# Shaping a minibinder against a Saccharomonospora polyketide cyclase family protein

The binder covers a largely helical surface of its target, a Saccharomonospora protein of the polyketide cyclase / dehydrase and lipid transport family. A hydrophobic stretch rich in leucine, methionine and alanine leads into a cluster of arginines, with strands and loops alongside.

Target sequence, possibly one domain of the protein: MATIQGEIFIDRPPTQVFDVLADPRNEPRYNPRIVGVDKLTEGPVGVGSRFASRARTAGRTGTMTVQLTGYDRPRRLTSTIRSASMDIDGELTFEAASGGTLARWRWHLRPRGLLAMAGPLLTGAGRRTERRVWRDLKRYLEAGVGR

Starting binder, 72 residues: SDEDFTEEDLKFIEEFIKALKELLEFFFDEDDVKEDGDEIIYKFKAPNFIFKVEVSLDDNGKPEFEITAKKA

Structure prediction before any mutation:
Amino acid sequence: MATIQGEIFIDRPPTQVFDVLADPRNEPRYNPRIVGVDKLTEGPVGVGSRFASRARTAGRTGTMTVQLTGYDRPRRLTSTIRSASMDIDGELTFEAASGGTLARWRWHLRPRGLLAMAGPLLTGAGRRTERRVWRDLKRYLEAGVGR
Amino acid sequence: SDEDFTEEDLKFIEEFIKALKELLEFFFDEDDVKEDGDEIIYKFKAPNFIFKVEVSLDDNGKPEFEITAKKA
């Protein structure tokens, strides 16, 4: 199991940051690796909502199932992500700070089979990817009047 | 060396490299490699072997992964 965590300041209110992240269907707007997301459950987004997320990898498309397990708007969001190669438990928190949001992430990666032995690769590559996605999200959210 | 690998060793190495490539393809695209500027290298131990993963761009600008193993 590998743990990836970090934080970033986003110059937007916690409600705005939370609402974009709480609906995985927004992810293609700031993460070009996510080519599409379909909601699998009916009703509004909340605890128990499930999504099929499709990610592009070297010309192939992989599928992940995202399920929201906690929904405390605008402060905290928890989820699970299941894929062929690993399961992920995640927590996002959003703290009001300096007129914006201090967003924090913590992901626990549980790879299947042989990949469980590649912890340094999971931690290294995963941390790089997560930091880039959050930087792109920050730019996406802050792009507008007043940037 | 290659002479020291048993059939079981070679099967493990082959399966592990296949799994590693799938993982790497998930984490890396051309922008990741270009942004870093330098060759990206991971080294790690997995039971009886040391694996080295080198990440670069091919002639078409796509991520390329070179994975080698030696006895630990």

The binder lays its first helix and first strand against the hydrophobic stretch, from target L114 to A125, while its acidic side chains meet target R33, R128, R132 and R135. Every structure and outcome here is computed, and none is measured. Each round makes one or two replacements in the working design, the highest-ranking sequence up to that point.

## The hydrophobic patch and its borders

Round 1 tests F12→N + L20→D in the first helix. Binder F12 rests against target L114 and M117, while binder L20 grazes target L115, A118 and L121. The variant is predicted to bind worse and is set aside. It cannot be placed reliably on the target, so its contacts are unknown. Polar side chains probably suit this greasy patch poorly, though either replacement could be responsible.

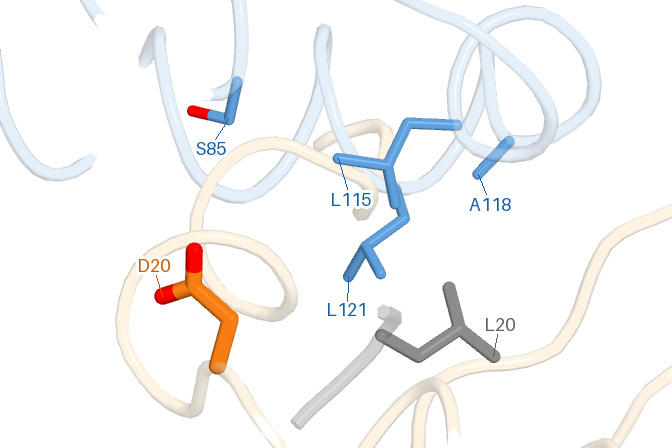
L20→D laid onto the earlier design's pose near target L115, A118 and L121, with the old side chain gray, the new one orange and target residues blue. Dashes in these pictures mark polar contacts in a single prediction; a bond that most other predictions lack is treated as absent in the text.

Round 2 makes P47→R in a binder loop, where the proline lies against target M117. Predicted affinity increases greatly, and R47 enters the working design. The arginine only brushes M117, so the contacts do not explain the gain. Releasing proline's backbone constraint may let the loop settle more favorably.

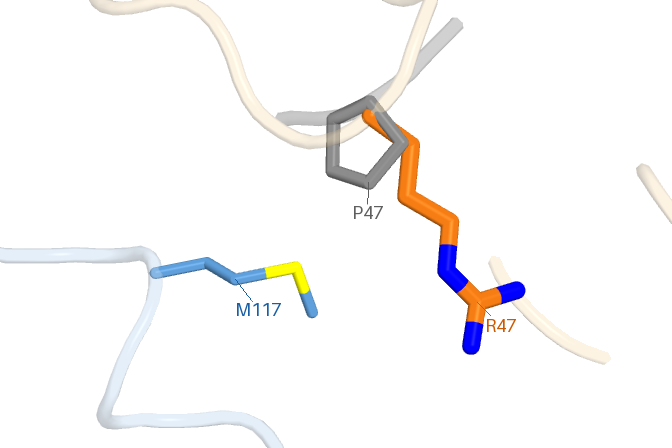
P47→R beside target M117.

Round 3 combines E22→D + E25→M in the first helix. Binder E22 forms a salt bridge with target R60, and binder E25 touches target A58. Predicted binding is essentially unchanged, and neither replacement is kept. The aspartate preserves the bridge and the methionine reaches both A58 and R60, while binder F27 loses its packing against target T129. This edge appears to tolerate some variation.

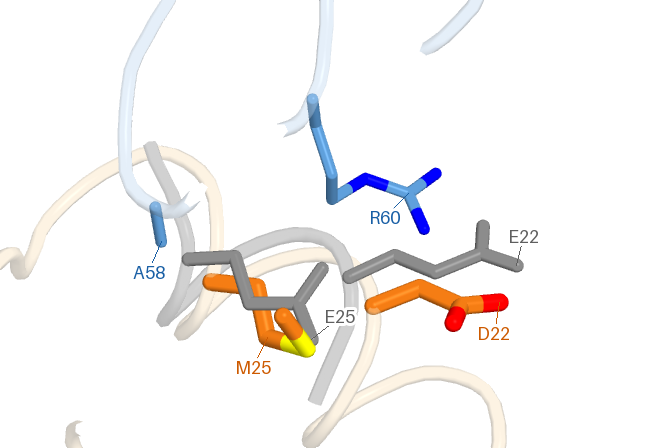
E22→D + E25→M near target A58 and R60.

Round 4 introduces A46→I in the first strand, where the alanine sits against target M117. The variant ranks far lower, so A46 stays. No dependable binding arrangement emerges. A bulky, branched side chain may simply not fit where a methyl group does.

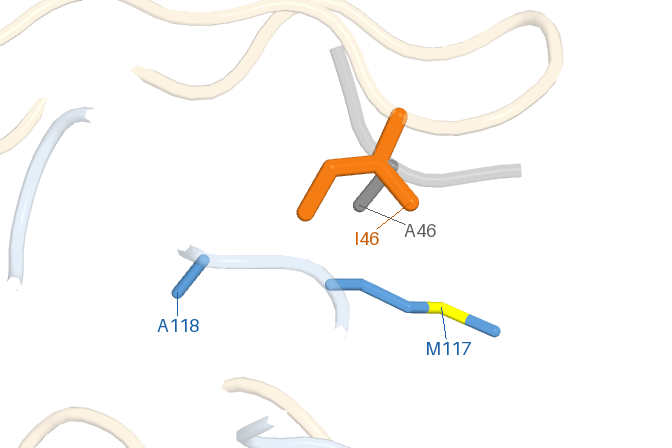
A46→I with target M117 and A118.

## The arginine cluster and the aromatic contacts

Round 5 tries D32→E in the second helix. The aspartate makes salt bridges with target R33 and R132 and a backbone hydrogen bond with target R128. The ranking stays about level, and D32 is retained. Glutamate keeps the links to R128 and R132 but drops the R33 bridge, and binder F27 loses contact with target L122. Either acid seems adequate beside these positive charges.

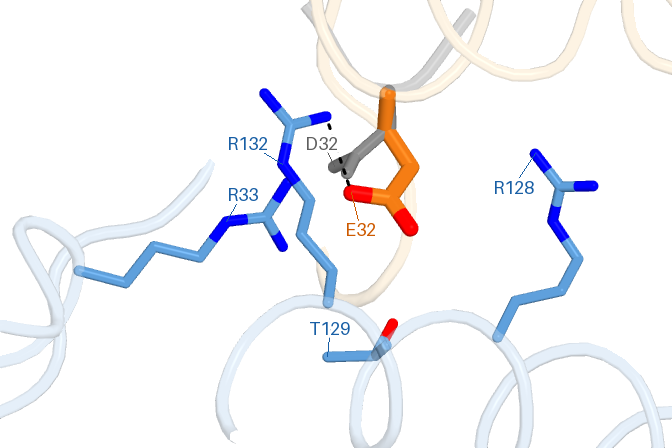
D32→E among target R33, R128, T129 and R132.

Round 6 adds two hydroxyl groups through F16→Y + F28→Y. Binder F16 lies against target L114, M117 and A118, and binder F28, in the loop after the first helix, against target A125 and R128. Predicted binding is reduced, and both phenylalanines stay. Y16 hydrogen bonds to the target backbone at M117 and A118, and Y28 to R128. These bonds may not repay the cost of taking the hydroxyls out of water, although the two sites cannot be judged separately.

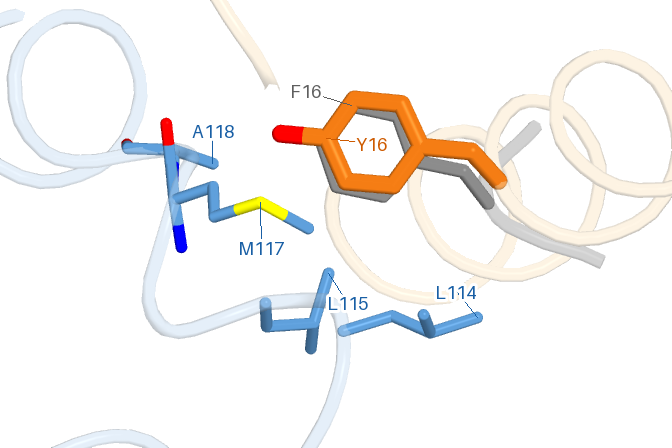
F16→Y near target L114, L115, M117 and A118.

Round 7 pairs F27→V + F28→K. Binder F27, at the end of the first helix, contacts target L122, A125, G126 and T129, with backbone hydrogen bonds to target R33 and T129. Its neighbor F28 covers target A125 and R128. The pair is predicted to diminish binding sharply and is discarded. Valine keeps only the bond to T129, and lysine makes just glancing contacts. Likely causes are the lost hydrophobic cover and a positive charge placed among arginines.

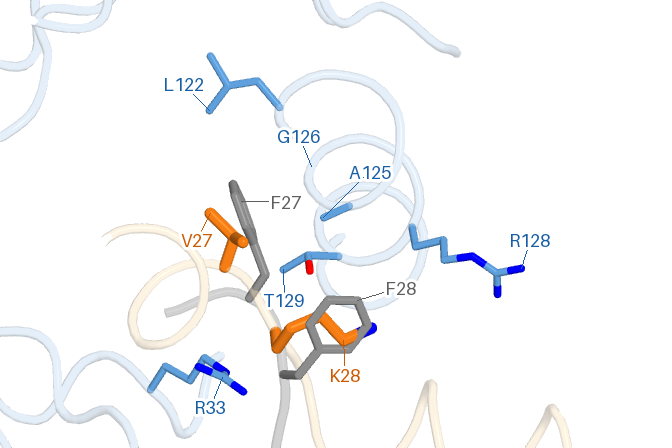
F27→V + F28→K facing target R33, L122, A125, R128 and T129.

Round 8 makes F27→M alone, replacing the same ring that spans target L122, A125, G126 and T129. This variant is predicted to bind better and becomes the working design. Methionine retains the A125 contact and the backbone bond to target R33, and binder F26 now reaches target A55. Since M27 itself touches less of the target, the benefit may come from a flexible chain that lets its neighbor settle.

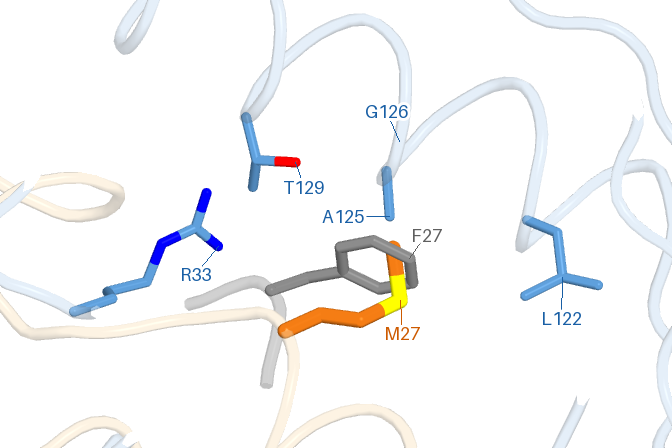
F27→M with target R33, L122, A125, G126 and T129.

Round 9 tests F12→L, where the binder's ring meets target L114 and M117. Predicted affinity decreases, and F12 remains. Leucine holds L114 but loses M117. Contacts gained farther along the helix, from binder L20 to target L115 and L121 and from binder L23 to target M86, apparently do not compensate. The ring's reach across both target residues probably matters.

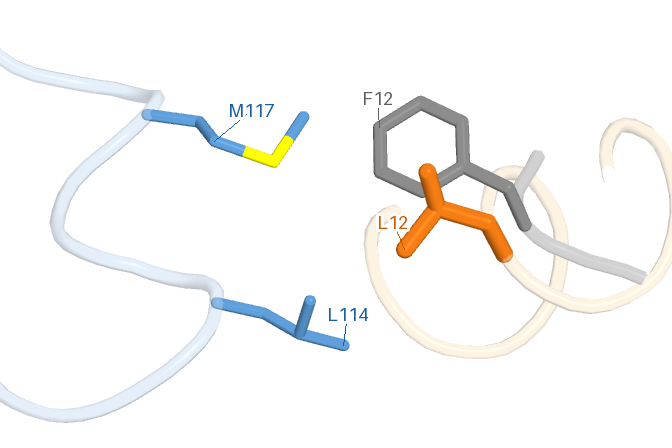
F12→L beside target L114 and M117.

## The charged rim and the binder's strands

Round 10 brings in E22→K + E30→P. Binder E22 now lies just within reach of target R60, and binder E30, in the second helix, has no lasting target contact. The variant is predicted to bind much worse and is dropped. K22 puts a positive charge near R60, and binder D32 loses its bridge to target R33 and its backbone bond to target R128, although binder F26 and M27 gain backbone bonds. Charge repulsion and a helix distorted by proline are both plausible causes.

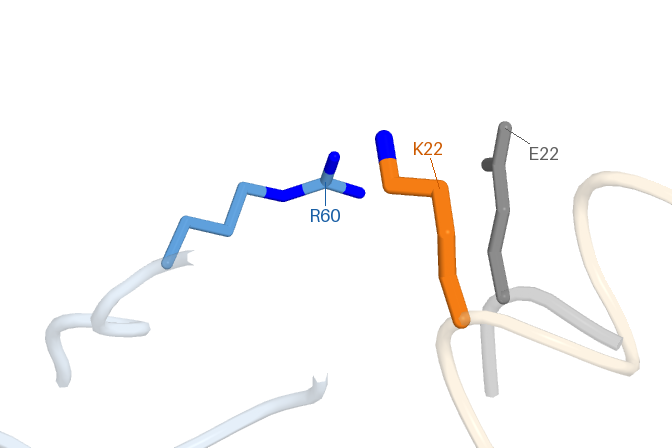
E22→K near target R60.

Round 11 tries E22→K + Y42→A. Binder E22 skims target R60, while Y42 in the binder's first strand covers target L121, G124 and A125. The variant ranks lower and is not kept. Lysine has only marginal contact with R60, and alanine reaches L121 alone. Binder E39 gains a salt bridge to target R128 as binder I40 loses touch with it. Removing a broad ring from the flat glycine and alanine surface probably costs something, though the lysine may contribute.

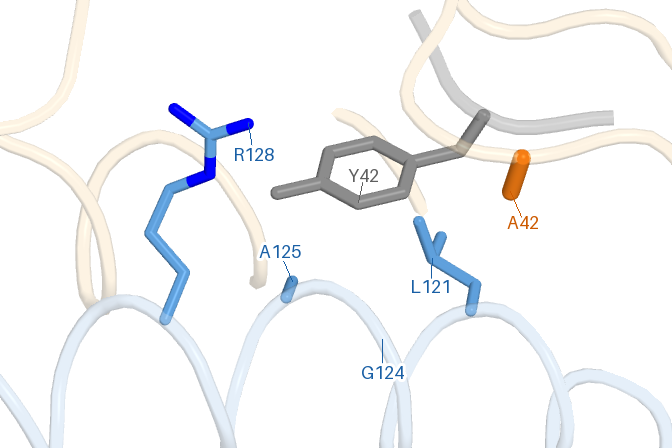
Y42→A opposite target L121, G124, A125 and R128.

Round 12 makes I40→V in the first strand, where isoleucine leans on target R128. The replacement is predicted to diminish binding, so I40 stays. Valine still touches R128, and the contacts offer no clear explanation. The extra carbon of isoleucine may give a closer fit.

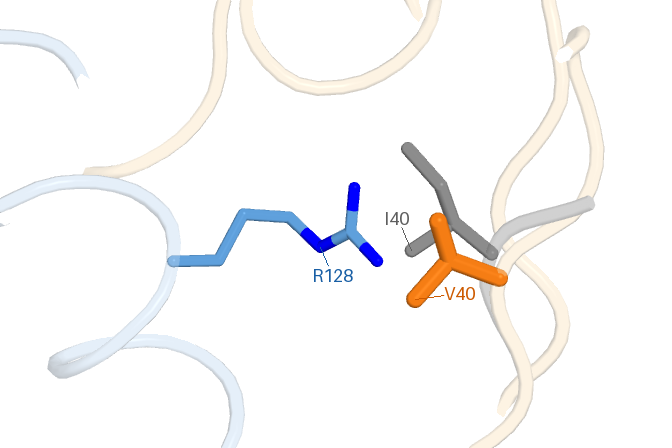
I40→V next to target R128.

Round 13 combines F28→I + V53→I. Binder F28 contacts target A125 and R128, whereas V53 in the binder's second strand has no consistent target partner. Predicted binding is reduced, and the pair is set aside. I53 reaches target L121, but I28 keeps only A125, and binder D32 loses its backbone bond to R128. The phenyl ring may help hold that arginine in position.

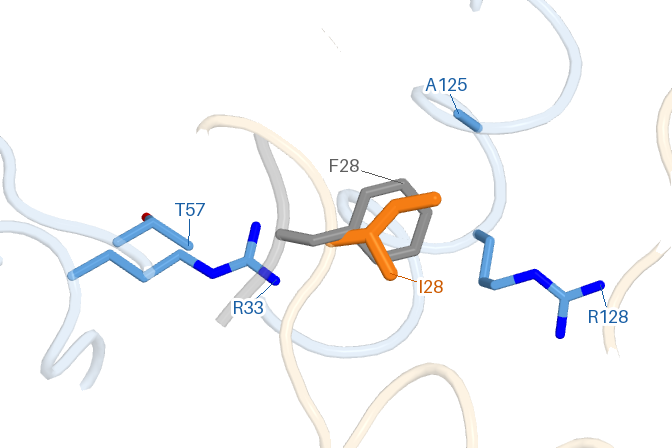
F28→I near target R33, T57, A125 and R128.

## In and around the leucine-rich face

Round 14 introduces F16→A in the first helix, where the ring nestles among target L114, M117 and A118. Predicted affinity decreases steeply, and F16 is retained. Alanine scarcely reaches L114, and the distant backbone bond between binder D32 and target R128 also disappears. This single replacement suggests that F16 is a hydrophobic anchor that helps seat the whole binder.

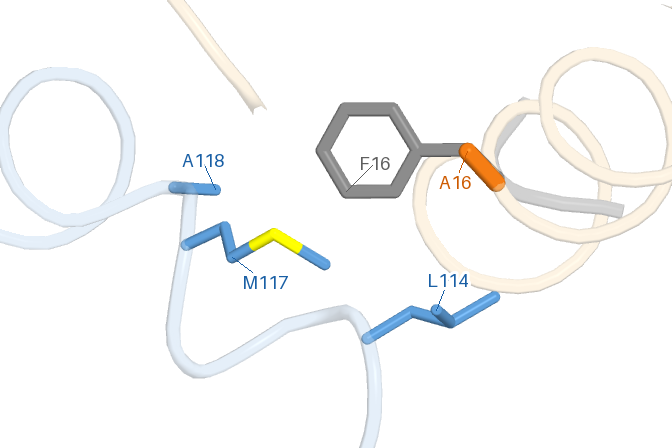
F16→A with target L114, M117 and A118.

Round 15 tests A19→S one helical turn along, where the alanine touches target L115. Predicted binding is about the same, and the working design keeps A19. Serine makes the same contact, so a small side chain seems sufficient, with or without a hydroxyl.

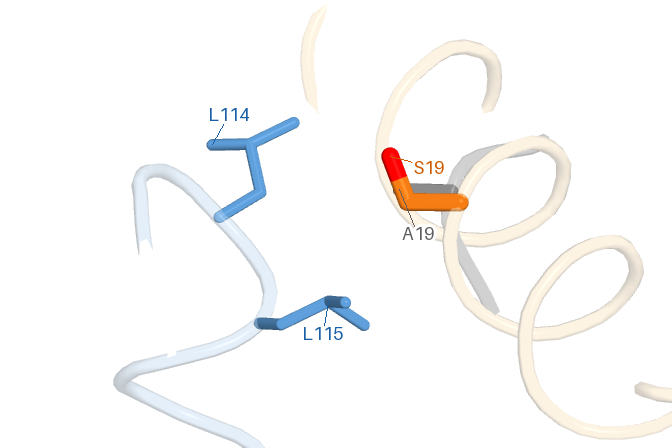
A19→S beside target L114 and L115.

Round 16 pairs I17→S + L20→I in the first helix. Binder I17 makes no persistent target contact, and binder L20 lightly touches target L115, A118 and L121. The pair is predicted to boost binding, and both replacements are carried forward. I20 sits firmly against L121, S17 stays out of the interface, and binder E25 gains a backbone hydrogen bond with target T57. A better fit at position 20 is a reasonable inference, but an indirect effect of the serine cannot be excluded.

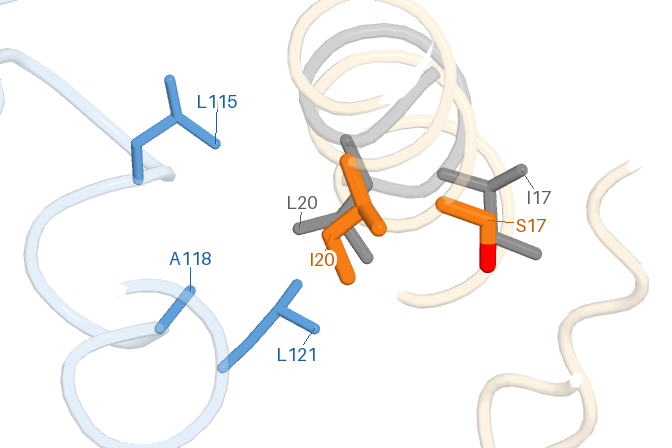
I17→S + L20→I with target L115, A118 and L121.

Round 17 makes I41→E at a first-strand position with no regular target contact. The variant ranks about equally and is not adopted. Glutamate finds no target partner either, which probably explains why such a different chemistry matters so little.

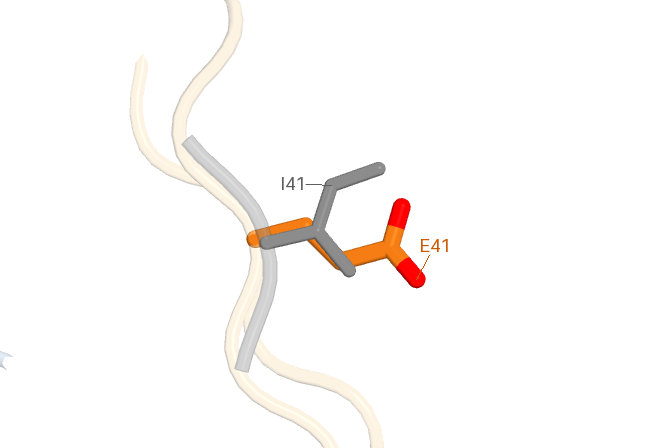
I41→E, with no target residue near enough to be drawn.

Round 18 tries L23→V + D29→N. Binder L23, in the first helix, contacts target L115 and L122, and D29 in the following loop forms salt bridges with target R33 and R132. Predicted binding is improved, and both replacements join the working design. Valine keeps both leucine contacts, while asparagine rests against R33 without the bridges. Binder E22 and E25 lose their contacts with target R60, and E25 its bond to target T57. These losses do not account for the gain; perhaps the smaller valine seats the helix more comfortably, but neither replacement is tested alone.

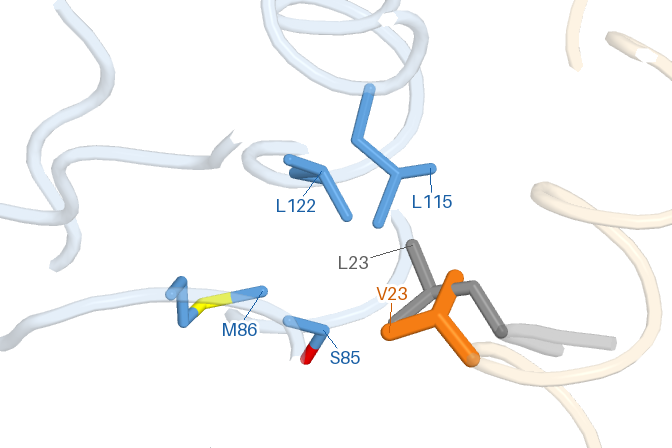
L23→V near target S85, M86, L115 and L122.

Round 19 tests V23→F, where the binder's valine meets target L115 and L122. The variant is predicted to bind worse, so V23 stays. The ring keeps both contacts and adds target M86, while binder M27 shifts from target A125 to T129. The added bulk may push the end of the helix out of its preferred position.

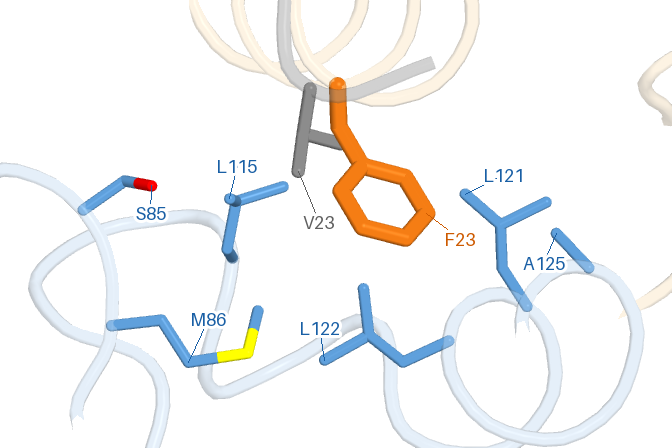
V23→F among target M86, L115, L121, L122 and A125.

## The whole interface

The best design overall comes from round 18 and carries I17→S + L20→I + L23→V + F27→M + D29→N + P47→R. It ranks far higher than the starting binder, and its interface is predicted with confidence.

Final sequence: SDEDFTEEDLKFIEEFSKAIKEVLEFMFNEDDVKEDGDEIIYKFKARNFIFKVEVSLDDNGKPEFEITAKKA

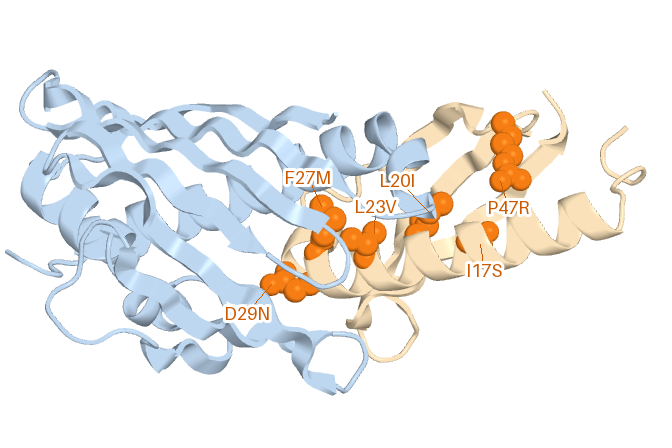
The whole final complex, with the target pale blue, the binder pale orange and side chains that differ from the start as orange spheres.

Against this target, the predictions favor a hydrophobic face with side chains sized to each site. Phenylalanines at binder positions 12 and 16 cover target L114 and M117, and shrinking either lowers predicted affinity. The middle of the helix favors more compact residues against target L115, L121 and L122: alanine or serine at 19 and, on evidence from paired replacements, isoleucine at 20 and valine at 23. Methionine is preferred to phenylalanine at binder position 27. From the first strand, binder Y42 and the untested F44 complete the cover around target L121.

At the arginine cluster, the predictions favor keeping binder I40 and probably F28 against target R128, although F28 is only ever replaced alongside another residue. Either acid serves at binder position 32 opposite target R132, and binder E35 pairs with target R135, while the salt bridges from binder position 29 appear dispensable. Near target M117, the favored binder residues are alanine over isoleucine at 46 and arginine over proline at 47.

The predictions argue against added bulk at binder positions 23 and 46. Less certainly, because the evidence comes from pairs, they also disfavor polar groups at 12, 16 and 20, lysine at 22 or 28 near the target's arginines, and proline at 30. Extra contacts alone do not raise predicted affinity here; what the predictions favor is close hydrophobic cover without crowding.